The target is the small subunit of a bacterial acetolactate synthase.

Target sequence: MSPTLHENLRPNKAIIRDAKRPVLRLLVRNHPGVMSHVCGLFARRAFNMEAILCLPVEDGEKSVILLLVDEDERLEQVIRQLEKLEDVLDITQEEDGHEAFEAMAEYLAAR

Starting binder, a nanobody (both chains are numbered sequentially, with no antibody scheme): DVQLQASGGGSVQAGGSLRLSCVASQNISTQLFIGWYRQVPGSQRERVALIVFDVPRYAGSVEGRFTISRDNAKNSIYLQMNNLKPEDSAVYYCRASLADDYWGQGTQVTVSS

Predicted starting complex, target first:
């Protein structure tokens, strides 16, 4: 039996659960273009982002971004470059970030 | 600045139950990561239970025995621990996090045979 199109759209839980892929937590100013600058920094280095979550926080003047990124020796350099972006206020690695993406994946799988 | 105060630890025999409480000094309903963690001396801190997007998630070793919950009106986080085992003995810490990362001071749980 062939899988349906719905089955082919399921999130890849193995990638999401892979503890070797860190999750970065960024606090940013909620300005037009901030996500484009963050994504552009990764793209210019051919550094893939596997998943992205962006949520406005507090009064909406700031956002939190969670980035699931590939395991890569260049990560420290990328973090330093992200810190130089004017709208990026803070960056940390979130040890429980995979759980946020797993929760979303479970929601999508249940429809 | 948010402060978390953990309580409810104690000594109990194997098979017993305890209920941990964590009270925040301010509203934490907007925090994405709400959880309980534990640490045995000489080991890394490990996640026990987490609420993310209002969905509870558990470490495999405690699933079915522990229940995490929250009461936003009381700015409180709870961990109901049933069928306790000696392996559950640890200092338990609560956490609330999104923009900032807040941790409780810990509460000792000791489970004897």
């Amino acid at each position: 039996m062939s899988p349906t199109l719905h089955e082919n759209l399921r999130p890849n839980k193995a990638i999401i659960r892979d503890a070797k892929r860190p999750v970065l937590r960024l606090l940013v100013r909620n300005h037009p273009g901030v996500m484009s600058h963050v994504c552009g920094l990764f793209a210019r280095r051919a550094f893939n982002m596997e998943a992205i979550l962006c949520l406005p926080v507090e009064d909406g003047e700031k956002s939190v971004i969670l980035l699931l990124v590939d395991e890569d020796e260049r990560l420290e350099q990328v973090i330093r470059q992200l810190e130089k972006l004017e709208d990026v206020l803070d960056i940390t690695q979130e040890e429980d970030g995979h759980e946020a993406f797993e929760a979303m994946a479970e929601y999508l799988a249940a429809r | 600045d948010v402060q978390l105060q953990a309580s409810g630890g104690g000594s109990v025999q194997a098979g017993g139950s305890l209920r941990l409480s964590c009270v925040a000094s301010q509203n934490i309903s907007t925090q994405l990561f709400i959880g309980w963690y534990r640490q045995v001396p000489g080991s890394q801190r490990e996640r026990v239970a987490l609420i993310v997007f209002d969905v509870p998630r558990y470490a495999g070793s405690v699933e079915g025995r522990f229940t995490i919950s929250r009461d936003n009106a009381k700015n409180s986080i709870y961990l109901q621990m049933n069928n306790l085992k000696p392996e559950d003995s640890a200092v338990y810490y609560c956490r609330a996090s999104l923009a900032d990362d807040y941790w409780g001071q810990g509460t000792q749980v000791t489970v004897s045979s």

Every structure and effect described here is predicted, and none comes from a binding measurement.

## Mutant 1: L50M, V52T, L98Q

In the binder's CDR2 loop, Leu50 touches target Glu99, and Val52 touches target Glu99, Ala100 and Ala103. In CDR3, Leu98 rests on target Val57 and Val64. Would these three mutations strengthen the grip?

Prediction: No, they weaken it.

The mutant cannot be placed reliably on the target. Polar Thr and Gln may suit these greasy contacts poorly, but no single mutation can be blamed. The starting design remains the parent, the best so far on which each mutant is built.

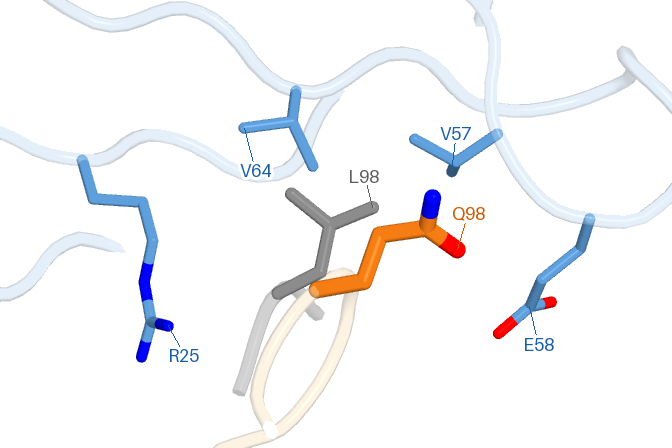
L98Q near target Arg25, Val57, Glu58 and Val64, with the old side chain gray, the new one orange and target residues blue. The close-ups each come from a single predicted structure, whose polar contacts are dashed; only those that persist from model to model count as bonds in the text.

## Mutant 2: V52T, L98N, D101P

Alongside Val52 and Leu98, this mutant changes CDR3's Asp101, which grazes target Arg25. Is the target held more firmly?

Prediction: No, less firmly.

Again, no trustworthy binding pose emerges. Two hydrophobic residues turn polar, and proline removes a charge while constraining the loop. Any of these could matter, and none is kept.

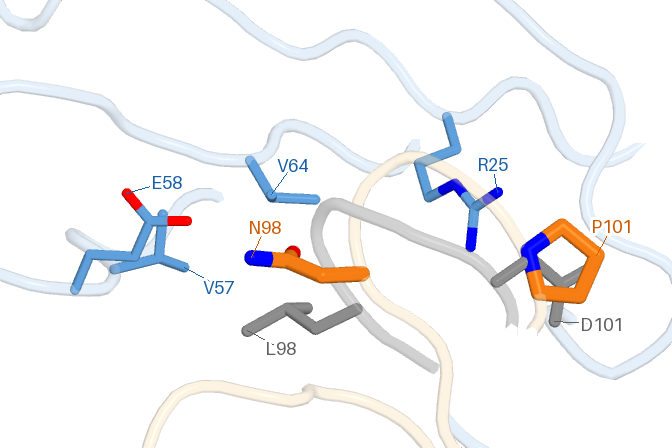
L98N and D101P with target Arg25, Val57, Glu58 and Val64.

## Mutant 3: D100Y

The binder's Asp100, in CDR3, has no lasting contact with the target. Should D100Y be a priority to make?

Prediction: Yes, binding rises.

Tyr100 settles against target Leu27, although binder Asp101 now lies near the like-charged target Glu94. The gain could come from the new packing or from removing an acid near target Glu58. D100Y joins the parent.

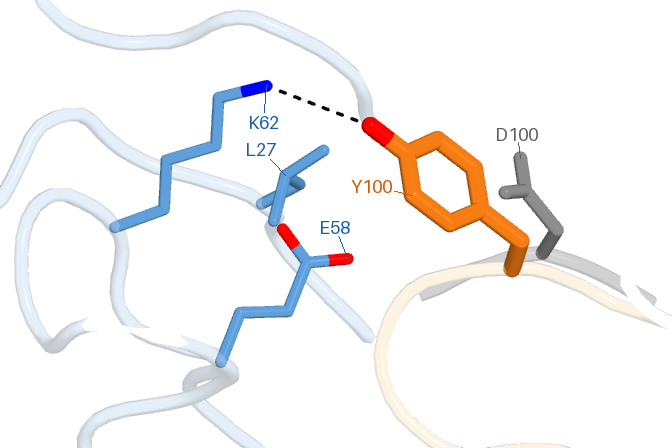
D100Y with target Leu27, Glu58 and Lys62.

## Mutant 4: F33N

Phe33, in the binder's CDR1, lies across target Glu94, Asp96, Gly97 and Ala100. Does F33N send binding up, down or leave it flat?

Prediction: Down, sharply.

The complex no longer has a dependable pose. Glycine and alanine leave room for a broad ring to lie close against the target's helix, and small, polar Asn probably cannot fill that space. Phe33 stays.

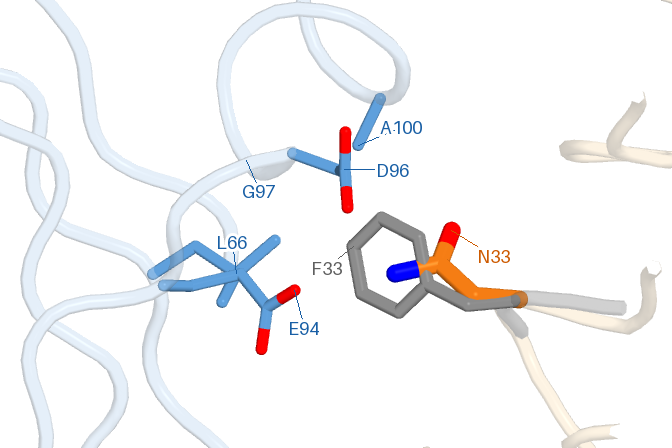
F33N with target Leu66, Glu94, Asp96, Gly97 and Ala100.

## Mutant 5: Y100R

The parent's Tyr100 leans on target Leu27. Is Y100R likely to make the binder stickier?

Prediction: No, it is likely about unchanged.

Arg100 finds no consistent partner. Losing the Leu27 contact costs little, which suggests that this packing is not the main benefit of D100Y. The parent keeps Tyr100.

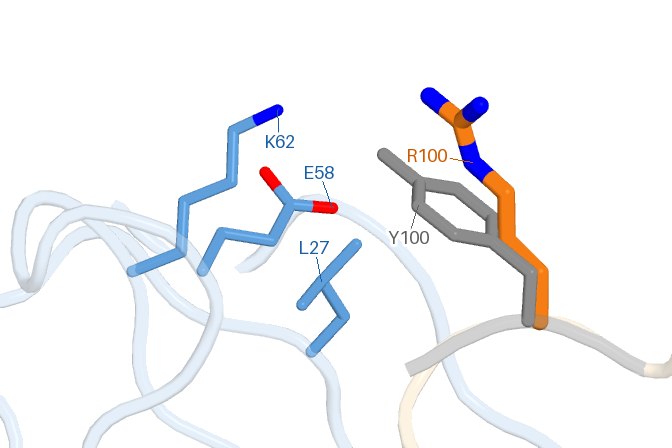
Y100R with target Leu27, Glu58 and Lys62.

## Mutant 6: Y100I

This time a branched hydrophobic side chain replaces the ring that touches target Leu27. Would Y100I tighten the grip?

Prediction: No, binding stays roughly where it was.

Ile100 makes no persistent contact either. With Tyr, Arg and Ile performing alike, the simplest inference is that what helps is the absence of Asp on a largely acidic target. Tyr100 stays.

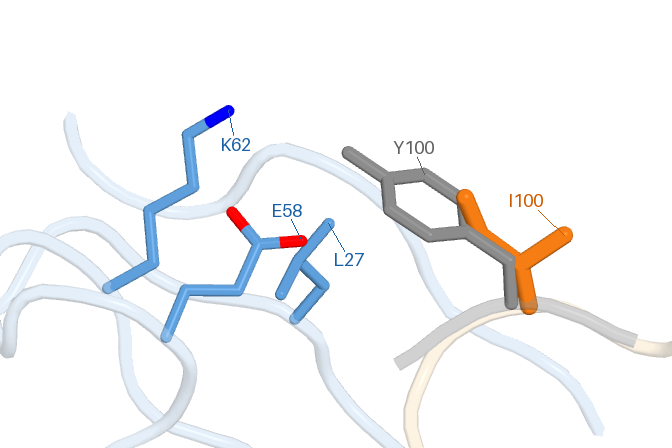
Y100I with target Leu27, Glu58 and Lys62.

## Mutant 7: L98I

The binder's Leu98 sits on target Val57 and Val64. Does its isomer, isoleucine, hold the target more firmly?

Prediction: No, about as firmly.

Ile98 touches the same two valines, so this hydrophobic patch seems indifferent to where the side chain branches. The parent keeps Leu98.

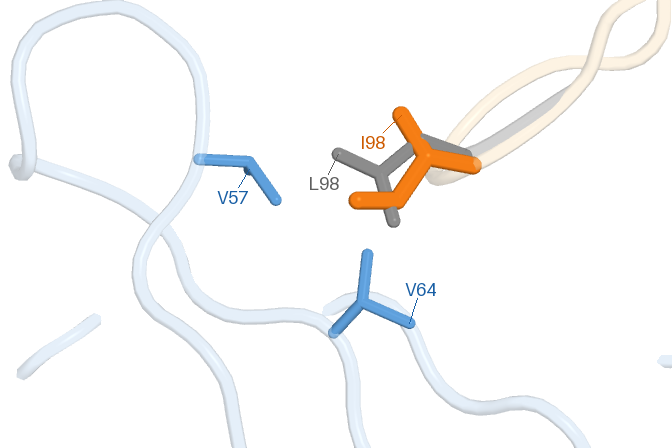
L98I with target Val57 and Val64.

## Mutant 8: L98W

Here a much larger side chain takes Leu98's place on the two target valines. Does L98W deserve priority?

Prediction: Not particularly, as binding is about the same.

Trp98 keeps both valines, reaches target Leu55 and Leu66, and hydrogen-bonds through its backbone to target Arg25. Binder Tyr100 also gains a hydrogen bond to target Glu58.

However, binder Ser97 loses its bond to Arg25, while binder Phe33 and Arg57 lose packing against target Glu94 and Glu102, respectively. Gains and losses may cancel, and Leu98 stays.

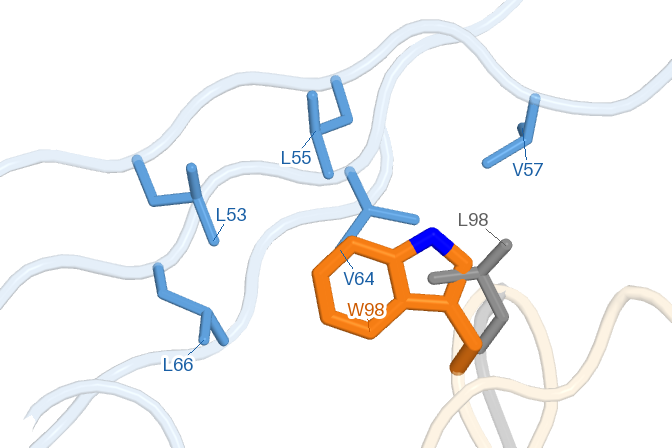
L98W with target Leu53, Leu55, Val57, Val64 and Leu66.

## Mutant 9: S97E

Ser97, in the binder's CDR3, hydrogen-bonds to target Arg25. Is binding up, down or flat with S97E?

Prediction: Down.

Glu97 forms a salt bridge with Arg25 but also approaches the negative target Glu94. Binder Val52 and Ala99 gain contacts, while binder Phe33 comes away from target Glu94, Asp96 and Gly97. Repulsion and the disturbed ring plausibly outweigh the new bridge, so Ser97 stays.

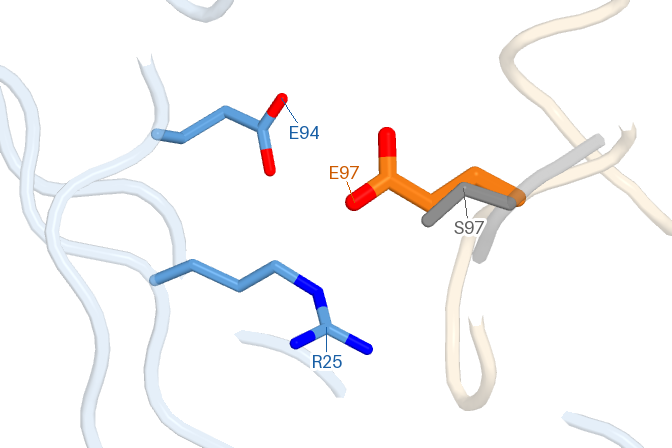
S97E with target Arg25 and Glu94.

## Mutant 10: R95P

At the base of CDR3, the binder's Arg95 forms salt bridges with target Glu94 and Asp96, despite lying near target Arg25. Is R95P likely to be stickier?

Prediction: No, it is likely far less sticky.

No convincing pose remains. Proline cannot make either bridge and may also distort the backbone leading into the loop. The parent keeps Arg95.

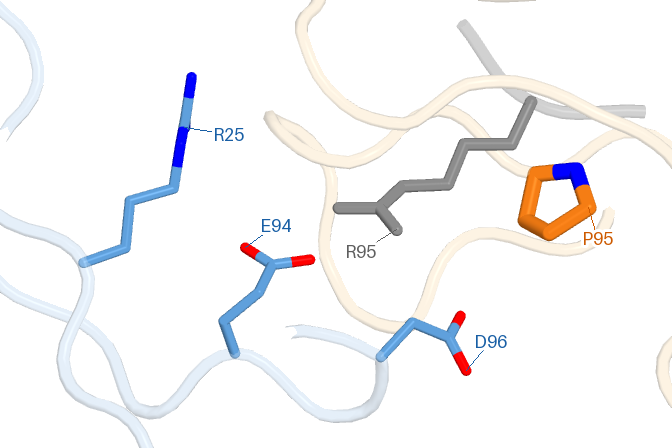
R95P with target Arg25, Glu94 and Asp96.

## Mutant 11: R57F

Arg57, in the binder's CDR2, lies against target Glu99 and Glu102 and forms salt bridges with both, as well as with Glu106. Would R57F strengthen the grip?

Prediction: Yes, it strengthens binding.

Phe57 gives up the bridges but covers target Glu99, Glu102 and Ala103, and binder Phe53 now reaches Ala103 too. Exposed salt bridges often contribute little because water competes for the charges. A ring over alanine and the glutamates' carbon stems may be worth more. R57F joins the parent.

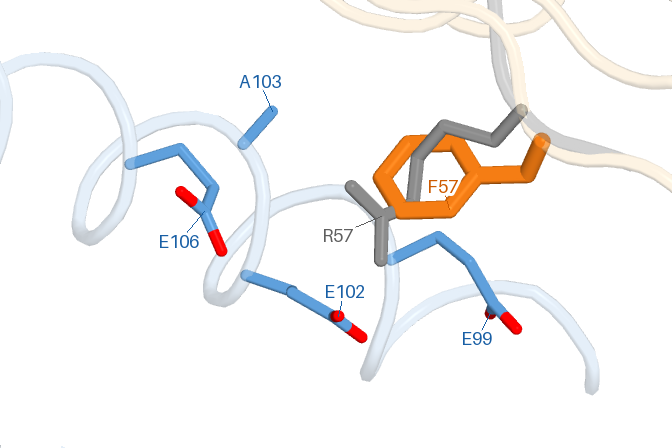
R57F with target Glu99, Glu102, Ala103 and Glu106.

## Mutant 12: F33Y, F57H, R95N

The binder's Phe33 covers target Glu94, Asp96, Gly97 and Ala100. Its Phe57 covers target Glu99, Glu102 and Ala103, and its Arg95 pairs with Glu94 and Asp96. Does changing all three give a firmer hold?

Prediction: No, a far weaker one.

The binding pose becomes uncertain. Losing Arg95's charge would fit the R95P result, but the two more polar rings could also contribute. None of the three is carried forward.

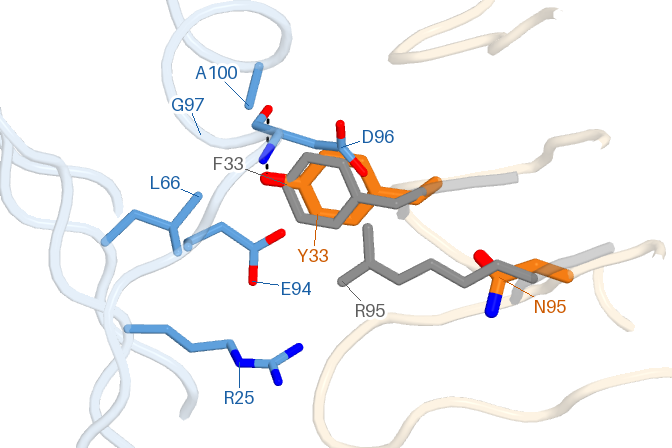
F33Y and R95N with target Arg25, Leu66, Glu94, Asp96, Gly97 and Ala100.

## Mutant 13: F53H

Phe53, in the binder's CDR2, nestles against target Leu53, Ala103 and Met104. Should F53H move up the list of binders to make?

Prediction: No, binding falls.

His53 fails to keep a stable contact. All three partners are nonpolar, so a smaller ring that favors hydrogen bonding is probably a poor match. Phe53 stays.

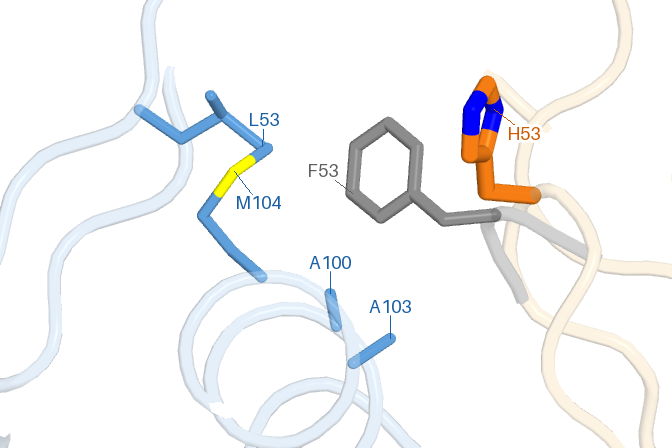
F53H with target Leu53, Ala100, Ala103 and Met104.

## Mutant 14: V52A

The parent's Val52 touches target Glu99 and Ala100. Up, down or flat: what does V52A do to binding?

Prediction: Down.

Ala52 reaches only Glu99, and binder Phe33 loses target Gly97. Binder Phe53 and Leu98 gain contacts with target Leu55 and Arg25, respectively, but these seem not to offset a looser fit along the helix. Val52 stays.

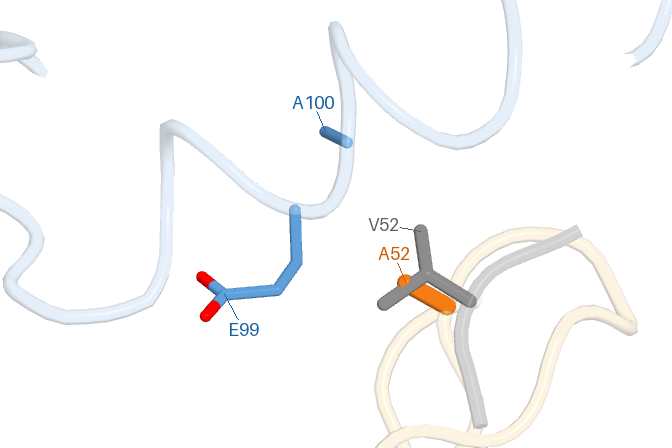
V52A with target Glu99 and Ala100.

## Mutant 15: L32N

Leu32, in the binder's CDR1, only brushes target Leu53, Leu66 and Ala100. Is L32N likely to make the binder stickier?

Prediction: No, it is likely much less sticky.

Asn32 has no regular partner, and the interface shifts. Despite a few new contacts, binder Phe33 loses target Gly97, binder Phe53 loses target Ala103, and binder Asp101 loses a salt bridge to target Arg25.

Leu32's light contacts hardly explain so large a drop. It may support its neighbors or shield a greasy patch from water, and it stays in the parent.

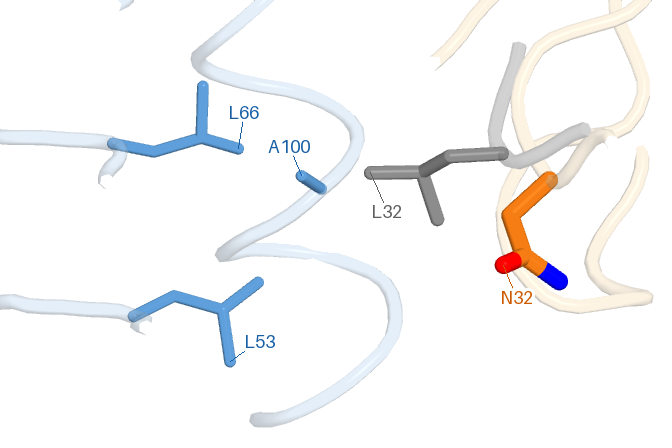
L32N with target Leu53, Leu66 and Ala100.

## Mutant 16: T30N, Q31M, V55R

The binder's Thr30 and Gln31, in CDR1, make no sustained target contact, while Val55, in CDR2, touches target Ala103. Would these mutations improve the grip?

Prediction: Yes, they strengthen it.

Arg55 keeps the Ala103 contact and adds a salt bridge to target Glu106, while Asn30 and Met31 remain unengaged. Binder Leu32 now rests on target Leu66, and binder Ala99 touches target Leu27 and hydrogen-bonds through its backbone to target Arg25.

The new bridge is an appealing explanation, but V55R is not tested alone. All three mutations join the parent.

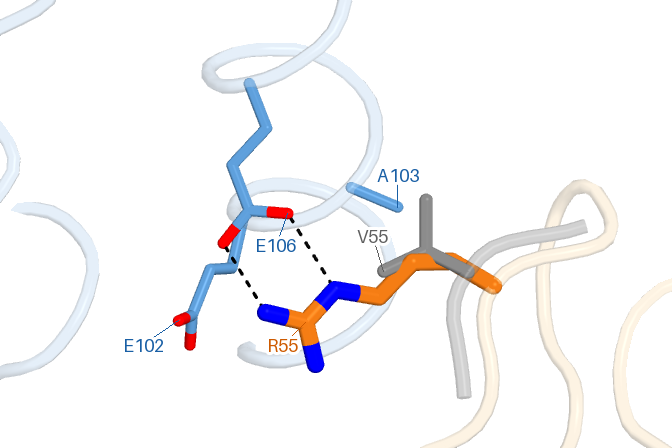
V55R with target Glu102, Ala103 and Glu106.

## Mutant 17: L98V

The binder's Leu98 still spans target Val57 and Val64. Does the shorter valine hold the target more firmly?

Prediction: No, about as firmly.

Val98 reaches only Val57, and the Leu32 contact with target Leu66 and the Ala99 bond to target Arg25 both disappear. Those contacts seem dispensable, and position 98 appears to accept hydrophobic residues of many sizes. Leu98 stays.

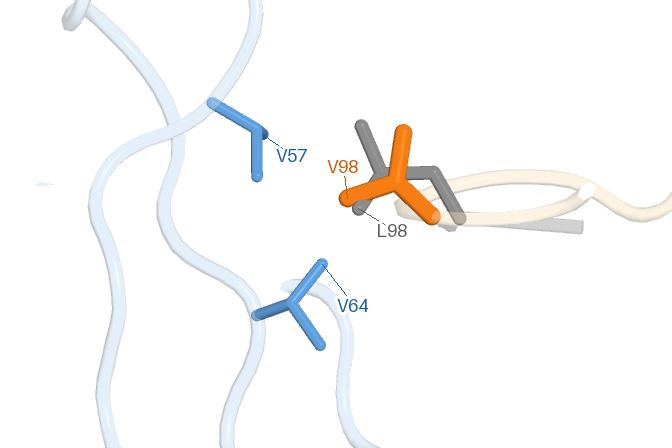
L98V with target Val57 and Val64.

## Mutant 18: D101R

The parent's Asp101 forms a salt bridge with target Arg25 while sitting near the like-charged target Glu94. Should D101R be prioritized?

Prediction: No, binding falls steeply.

Arg101 bridges to Glu94 and hydrogen-bonds to the backbone of target Gln93, but now faces Arg25 with the same charge. Some contacts appear elsewhere, yet binder Leu32, Phe33 and Tyr37 lose packing against target Leu66, Gly97 and Asp96, respectively. The charge reversal probably unsettles the center of the interface, and Asp101 stays.

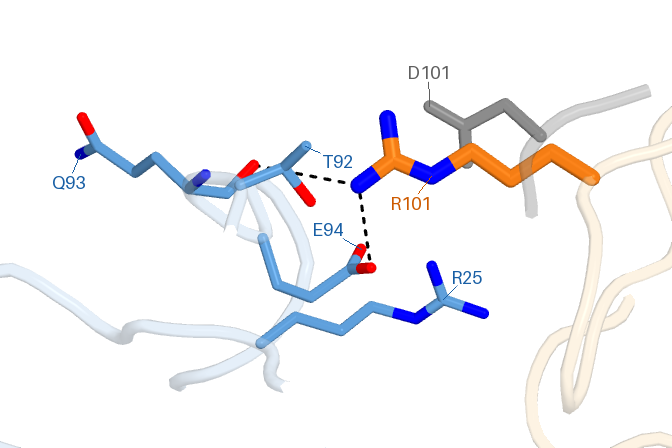
D101R with target Arg25, Thr92, Gln93 and Glu94.

## What the predictions favor

The best design is mutant 16, which carries T30N, Q31M, V55R, R57F and D100Y. It is predicted to bind far better than the starting nanobody, with moderate confidence in the modelled interface.

Final sequence: DVQLQASGGGSVQAGGSLRLSCVASQNISNMLFIGWYRQVPGSQRERVALIVFDRPFYAGSVEGRFTISRDNAKNSIYLQMNNLKPEDSAVYYCRASLAYDYWGQGTQVTVSS

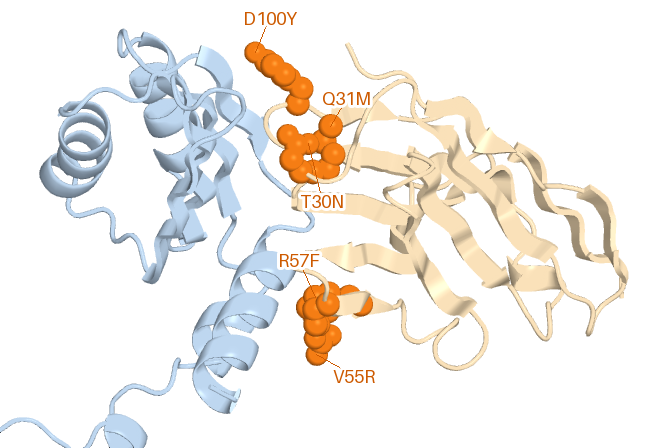
The final complex, with the target pale blue, the binder pale orange and side chains that differ from the start as orange spheres.

Although this target is acidic, the predictions favor close hydrophobic packing along its helix from Gly97 to Met104. The binder supplies it with rings at Phe33, Phe53 and Phe57, aided by aliphatic Val52 and Leu32. Binder position 98, over target Val57 and Val64, does about equally well with Leu, Ile, Val or Trp.

Charge works best when precisely placed. The predictions favor binder Arg95 facing target Glu94 and Asp96, and Asp101 and small, neutral Ser97 facing target Arg25. Binder Arg55 pairs with target Glu106, though its own contribution is uncertain. Framework residues Tyr37 and Arg47 also engage target Asp96, but are never varied.

The changes to avoid, by these predictions, are smaller polar residues at binder positions 32, 33 and 53, Ala at 52, Pro at 95, Glu at 97, Asp at 100 and Arg at 101. A new salt bridge is no guarantee of better predicted binding, especially if it brings like charges together or pulls Phe33 away from the target.